# Nanobody mutations at a helix and strand surface of a DUF1659 protein

A site that combines a helix, exposed strands and charged loops asks a binder to cover hydrocarbon side chains without stranding the polar groups beside them. The DUF1659 domain-containing protein from Acidaminococcaceae posed this problem for a nanobody, whose variants were each built on the running best and compared with it. All structures and binding effects described here were computed, and none was measured at the bench.

Target sequence: MAAVMNVLKRSLNVSIARGEDADGNPVSKTYTYSNVKPDAEPAKMLAAGKALGSLFDNEVTGFVVVERSSLTEE

Starting nanobody: EVQLVESGGGLVQPGRSLTLSCAASGFTVSNTLVGWYRQAPGKQRELVAAILDSMYLYADSVKGRFTISRDNAKNSIYLQMNSLRPEDTALYYCAAVLTRGGSFVKYWGQGTQVTVSS

Modelled complex:
Amino acid sequence: MAAVMNVLKRSLNVSIARGEDADGNPVSKTYTYSNVKPDAEPAKMLAAGKALGSLFDNEVTGFVVVERSSLTEE
Amino acid sequence: EVQLVESGGGLVQPGRSLTLSCAASGFTVSNTLVGWYRQAPGKQRELVAAILDSMYLYADSVKGRFTISRDNAKNSIYLQMNSLRPEDTALYYCAAVLTRGGSFVKYWGQGTQVTVSS
């Protein structure tokens, strides 16, 4: 019996600085690319995130790849 | 010479639909970050939707109502706008982000007006 992991969804989160809250803590807003290909190379995903970041006046504070997968039995 | 030409705007009643088109020249939409922005009177321009390769993004205010798409053969991008609301009234711009000399360069169309009113 073999277990197989199947990618259902991959997203790329791009976080953009939004100043500070009332207590002086840094605040960011996250913009999400949906439908990222499961085999996308890290360098290409980073380039896509930087291109999206260039649409905003504020600094990019982070990039996070989020992946959801199922486990099934073959 | 990069050009982006929007069309399809107009006056519509709330609840109706419009499709915006953007014909691009001077670059290929298939591998370029392209999208739609809008600017309402007295407001800052805001990102509505974007597409790059298979990846897409929507502003929260339009999710489920608007759909971005692209036709690589016609080198065009589209925005299908359903269930339009008065707050969708704005000048809508087609935009592209290209890399020139290692830097990102944004290009804009002239915009097409969408007015949602009774």
């Amino acid at each position: 019996m073999a277990a197989v992991m199947n990618v259902l969804k991959r997203s790329l989160n791009v976080s953009i600085a939004r100043g500070e809250d009332a207590d002086g803590n840094p605040v960011s807003k996250t913009y999400t690319y949906s439908n990222v290909k499961p085999d996308a190379e890290p360098a290409k995903m980073l380039a896509a995130g930087k291109a999206l970041g260039s649409l905003f006046d504020n600094e990019v504070t982070g990039f996070v790849v989020v992946e959801r997968s199922s486990l099934t039995e073959e | 010479e990069v050009q982006l030409v929007e069309s399809g705007g107009g006056l519509v009643q709330p609840g109706r639909s419009l499709t915006l088109s953007c014909a691009a020249s001077g670059f290929t939409v298939s591998n370029t970050l392209v999208g739609w922005y809008r600017q309402a009177p007295g407001k800052q321009r805001e990102l509505v939707a974007a597409i790059l390769d298979s990846m897409y993004l929507y502003a929260d205010s339009v999710k489920g109502r608007f759909t971005i798409s692209r036709d690589n053969a016609k080198n065009s991008i589209y925005l299908q706008m359903n269930s339009l609301r008065p707050e969708d009234t704005a000048l809508y711009y087609c935009a592209a982000v290209l890399t020139r000399g290692g830097s990102f360069v944004k290009y804009w169309g002239q915009g097409t007006q969408v007015t949602v009113s009774s």

Residues are numbered sequentially along each chain, and all mutations are in the binder.

## The helix face and its margins

The first variant, L33->E + K106->W, replaced a CDR1 leucine lying against target A51, L52 and L55 and a CDR3 lysine touching target L55. It was far less likely to bind, by the model, and gave no reliable structure. Burying a carboxylate on a nonpolar surface may have been costly, although the tryptophan could also have contributed.

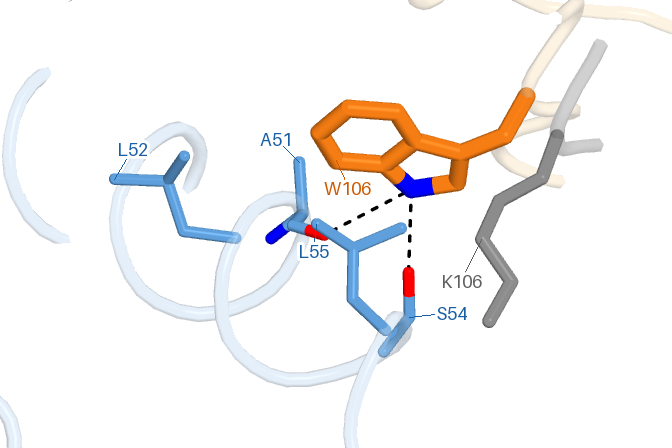
K106->W near target A51, L52, S54 and L55, with the old side chain gray, the new one orange and target residues blue. Each close-up shows one of several predicted models, with close polar atoms joined by dashes; the text goes by what most predictions agree on, which may be fewer bonds.

In CDR2, M55->Q changed a methionine that rested on target Y33 and V36. The variant was predicted to bind more weakly. Glutamine kept only the V36 contact, suggesting that an amide suited this nonpolar patch less well than a thioether.

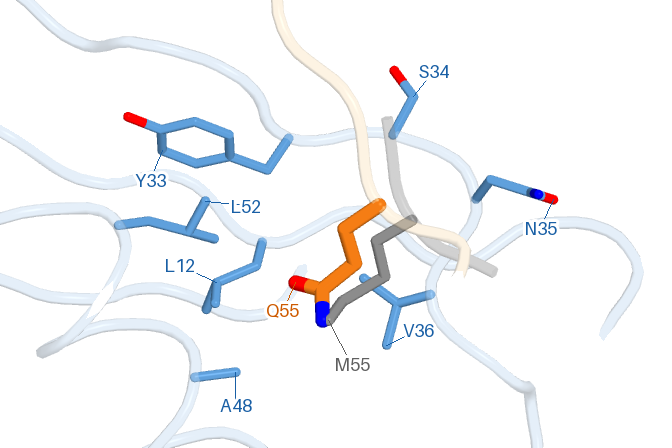
M55->Q beside target Y33 and V36.

K106->R exchanged the lysine on target L55 for another cation. Tighter binding was predicted, and this became the running best. Arginine retained that contact, hydrogen-bonded to the backbone of target S54 and L55, and formed a salt bridge with target D57. Its longer reach and multiple hydrogen-bond donors probably explained the gain.

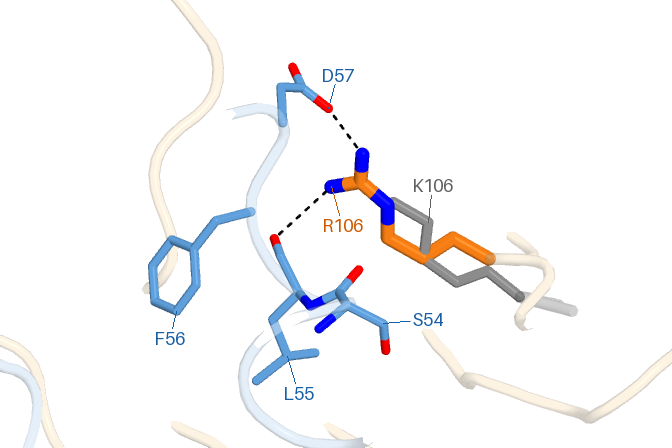
K106->R with target S54, L55, F56 and D57.

M55->F + F104->Q altered the methionine, then touching target V36 and A48, and a CDR3 ring covering target K50, A51 and S54. The pair was predicted to be severely damaging. No dependable complex emerged, so contacts could not show which mutation was responsible.

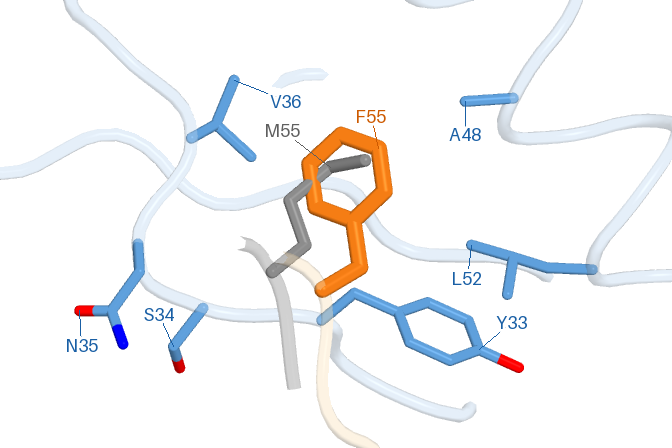
M55->F among target Y33, V36 and A48.

## CDR2 at the strand and CDR3 at the helix

I51->S + L57->M changed two CDR2 residues: the isoleucine had no stable target contact, while the leucine met target Y31 and Y33. The combination was expected to help, and both mutations were carried forward. Serine grazed target Y33, and methionine spanned target Y31, T32 and Y33. A flexible, unbranched chain may have followed the strand better, though neither mutation was tested alone.

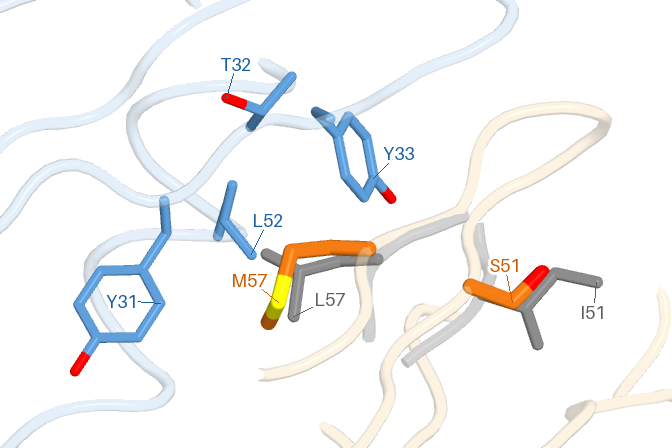
I51->S + L57->M along target Y31, T32 and Y33.

F104->Y added a hydroxyl to the ring over target K50, A51 and S54. Predicted binding was essentially unchanged, and phenylalanine stayed. Tyrosine touched the same residues, its hydroxyl apparently adding little.

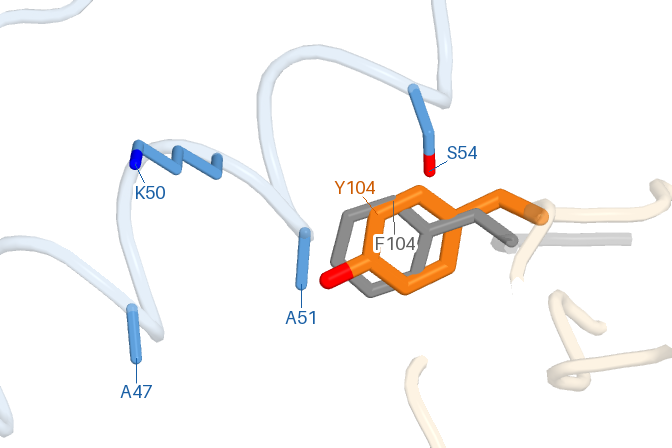
F104->Y over target K50, A51 and S54.

In M55->V + V97->H, the methionine on target Y33 and V36 was replaced along with a CDR3 valine that skimmed target S54 and L55. The model rated binding much less likely and could not place the nanobody with confidence. Shortened reach at binder position 55 or a bulky polar ring at 97 could have been the cause.

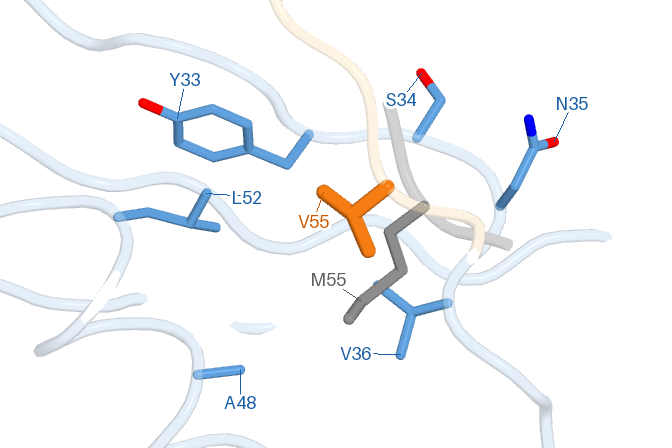
M55->V near target Y33 and V36.

L52->Y + V97->Y changed the same valine and binder L52, which touched target Y33 and A48 and made a backbone hydrogen bond to Y33. The mutations were expected to hurt. Binder Y52 contacted target A48, A51 and L52 but no longer Y33, while binder Y97 met target L55 and binder R106 lost its hold on that residue. The larger rings seemed to displace useful interactions.

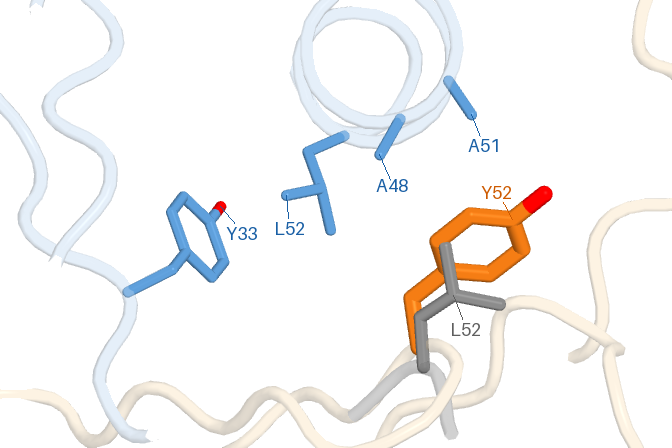
L52->Y with target Y33, A48, A51 and L52.

V97->T + F104->L again replaced the lightly engaged valine, now with the ring on the target helix. Much weaker binding was predicted. Both new residues made only glancing contacts, binder Y37 and R106 lost hydrogen bonds to the target L55 backbone, and the salt bridge to target D57 disappeared. Disturbing this polar network may have mattered more than losing the ring.

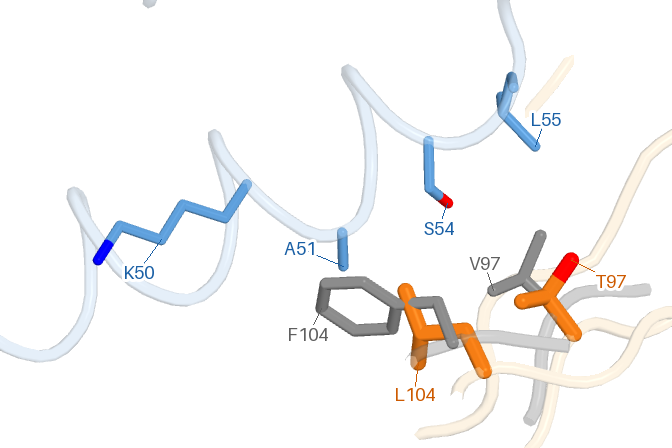
V97->T + F104->L facing target K50, A51, S54 and L55.

M55->R + F104->M put a charge where methionine had met target Y33 and V36, and removed the ring from target K50, A51 and S54. This was predicted to be highly damaging. Arginine hydrogen-bonded to the target N35 backbone but lay near target K37, while binder S54 lost its bonds to N35 and binder M104 missed target K50. Charge repulsion and a disturbed CDR2 were plausible contributors.

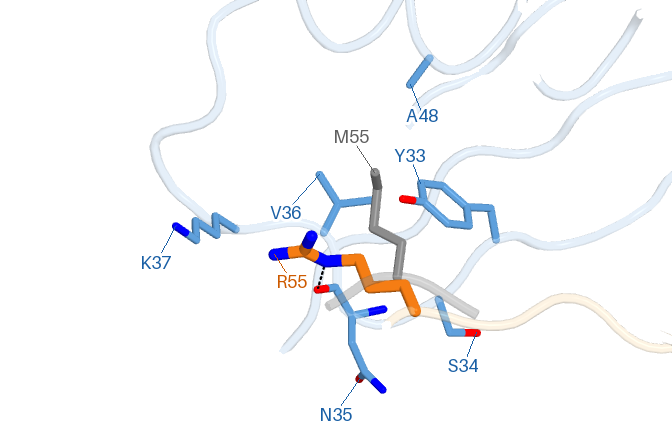
M55->R beside target Y33, N35, V36 and K37.

M55->W, on its own, enlarged the side chain on target Y33 and V36. The variant was predicted to bind far more weakly. Tryptophan touched the same two residues, so the contacts did not explain the loss, though a rigid ring may have fitted poorly.

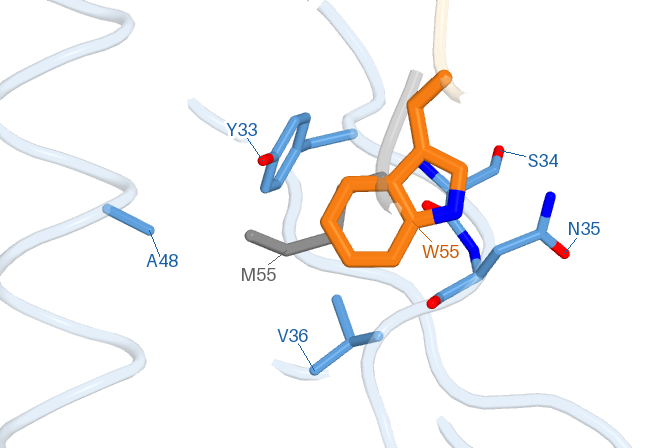
M55->W against target Y33 and V36.

## CDR1 and the surface between helix and strand

L33->A + F104->P shortened the leucine then on target A51 and L55 and replaced the ring on target K50, A51 and S54. Predicted to be advantageous, the pair joined the running best. Alanine kept only target A51 and proline only target S54, but binder A50 gained contact with target Y33, and binder R106 bonded to the backbone of target F56 in place of L55. Smaller residues may together have let the surfaces settle more closely.

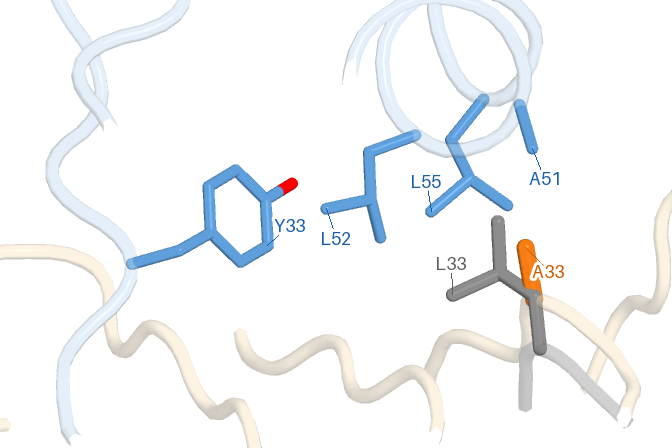
L33->A near target Y33, A51, L52 and L55.

S54->Q + M57->L changed a CDR2 serine with two hydrogen bonds to target N35 and the methionine along target Y31, T32 and Y33. Binding became less likely, by the model. Glutamine kept only the bond made by its own backbone and reached target K37, while leucine preserved the strand contacts. The missing side-chain bond was an uncertain explanation, since leucine's shape could also have mattered.

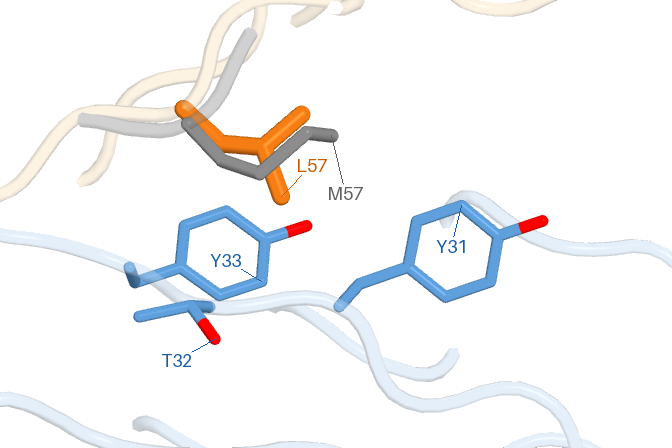
M57->L along target Y31, T32 and Y33.

A33->L + M57->L restored two leucines, replacing the alanine on target A51 and the methionine on the strand. The reversal was expected to hurt greatly. Yet binder L33 touched target A51, L52 and L55, and binder L57 kept the strand contacts. Binder Y37, A50 and V97 all lost packing, suggesting that bulk at position 33 held its neighbors away from the target.

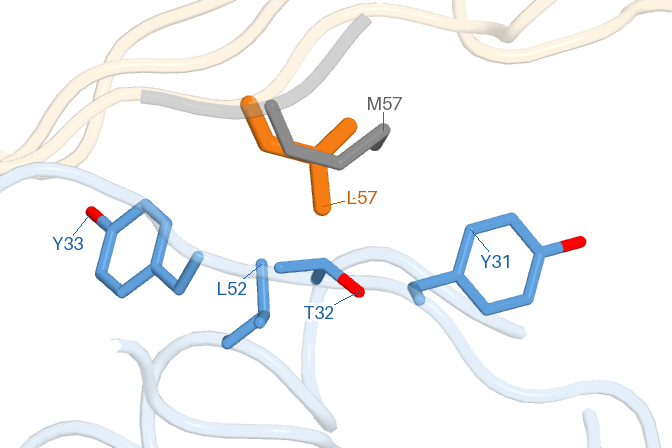
M57->L with target Y31, T32, Y33 and L52.

A33->V + S54->D altered the alanine on target A51 and the serine bonded to target N35. The pair was predicted to be tolerated, without gain, and was not retained. Valine added target L52 and L55, while aspartate kept only its backbone bond to N35. The two effects may have been small or may have cancelled.

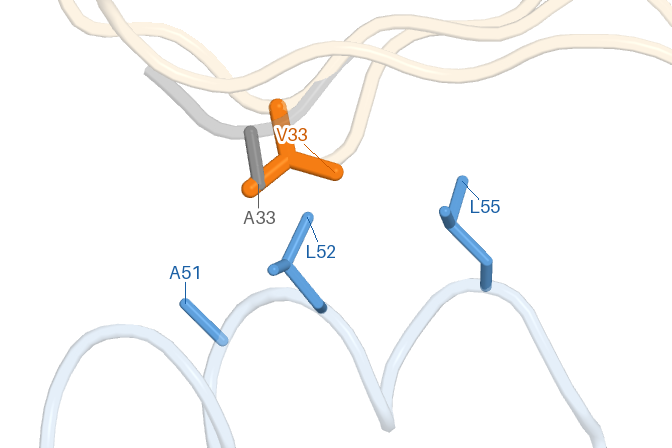
A33->V facing target A51, L52 and L55.

A50->V enlarged a CDR2 alanine resting on target Y33. The model made this variant far less likely to bind. Valine also reached target L55, but binder A33 lost target A51 and binder R106 lost target F56, which suggested too little room for a branched side chain.

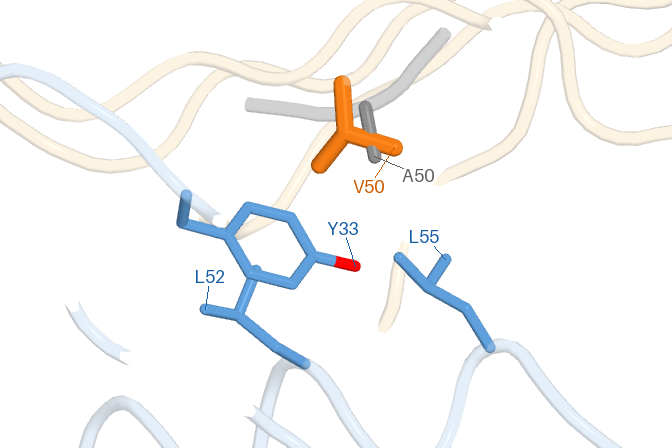
A50->V among target Y33, L52 and L55.

V34->M lengthened a CDR1 residue that only brushed target L55. Predicted binding stayed about level, and valine was kept. Methionine made the same marginal contact, consistent with a position contributing little to the interface.

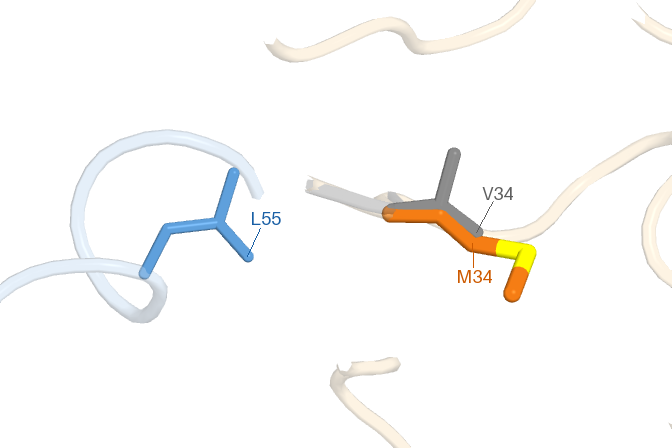
V34->M near target L55.

## The interface as a whole

The best design overall carried L33->A + I51->S + L57->M + F104->P + K106->R. It had a confidently modelled interface and was predicted to bind far more tightly than the starting nanobody.

Final nanobody: EVQLVESGGGLVQPGRSLTLSCAASGFTVSNTAVGWYRQAPGKQRELVAASLDSMYMYADSVKGRFTISRDNAKNSIYLQMNSLRPEDTALYYCAAVLTRGGSPVRYWGQGTQVTVSS

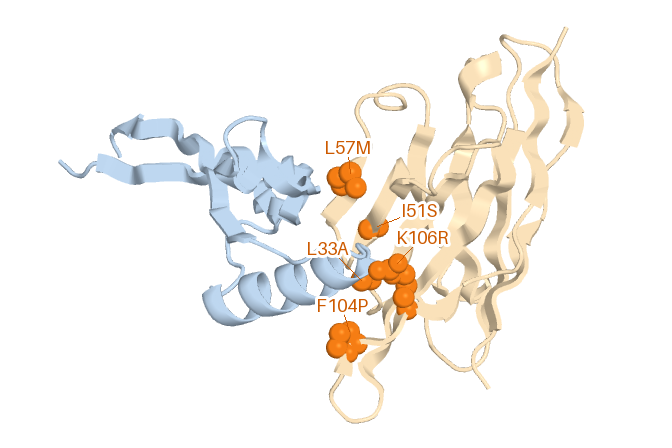
The final complex, with the target pale blue, the binder pale orange and side chains that differ from the start as orange spheres.

The predictions favored a nonpolar center held between two polar anchors. At one end, arginine at binder position 106 paired with target D57 and the nearby backbone, the only gain traced to a single mutation, while framework Y37 and L47 covered target L55 and F56. At the other, binder S54 and Y56 hydrogen-bonded to target N35 and S34, largely through backbone atoms.

Between these anchors, the model preferred leucine at binder position 52, flexible methionines at 55 and 57, and small side chains at 33 and 50, although the evidence for 33, 52 and 57 came from paired mutations. Binder position 104 accepted phenylalanine, tyrosine or, alongside A33, proline. The predictions argued against replacing binder M55, enlarging A50, or adding charge or bulk to the nonpolar center, where extra contacts at one residue often came at the expense of its neighbors.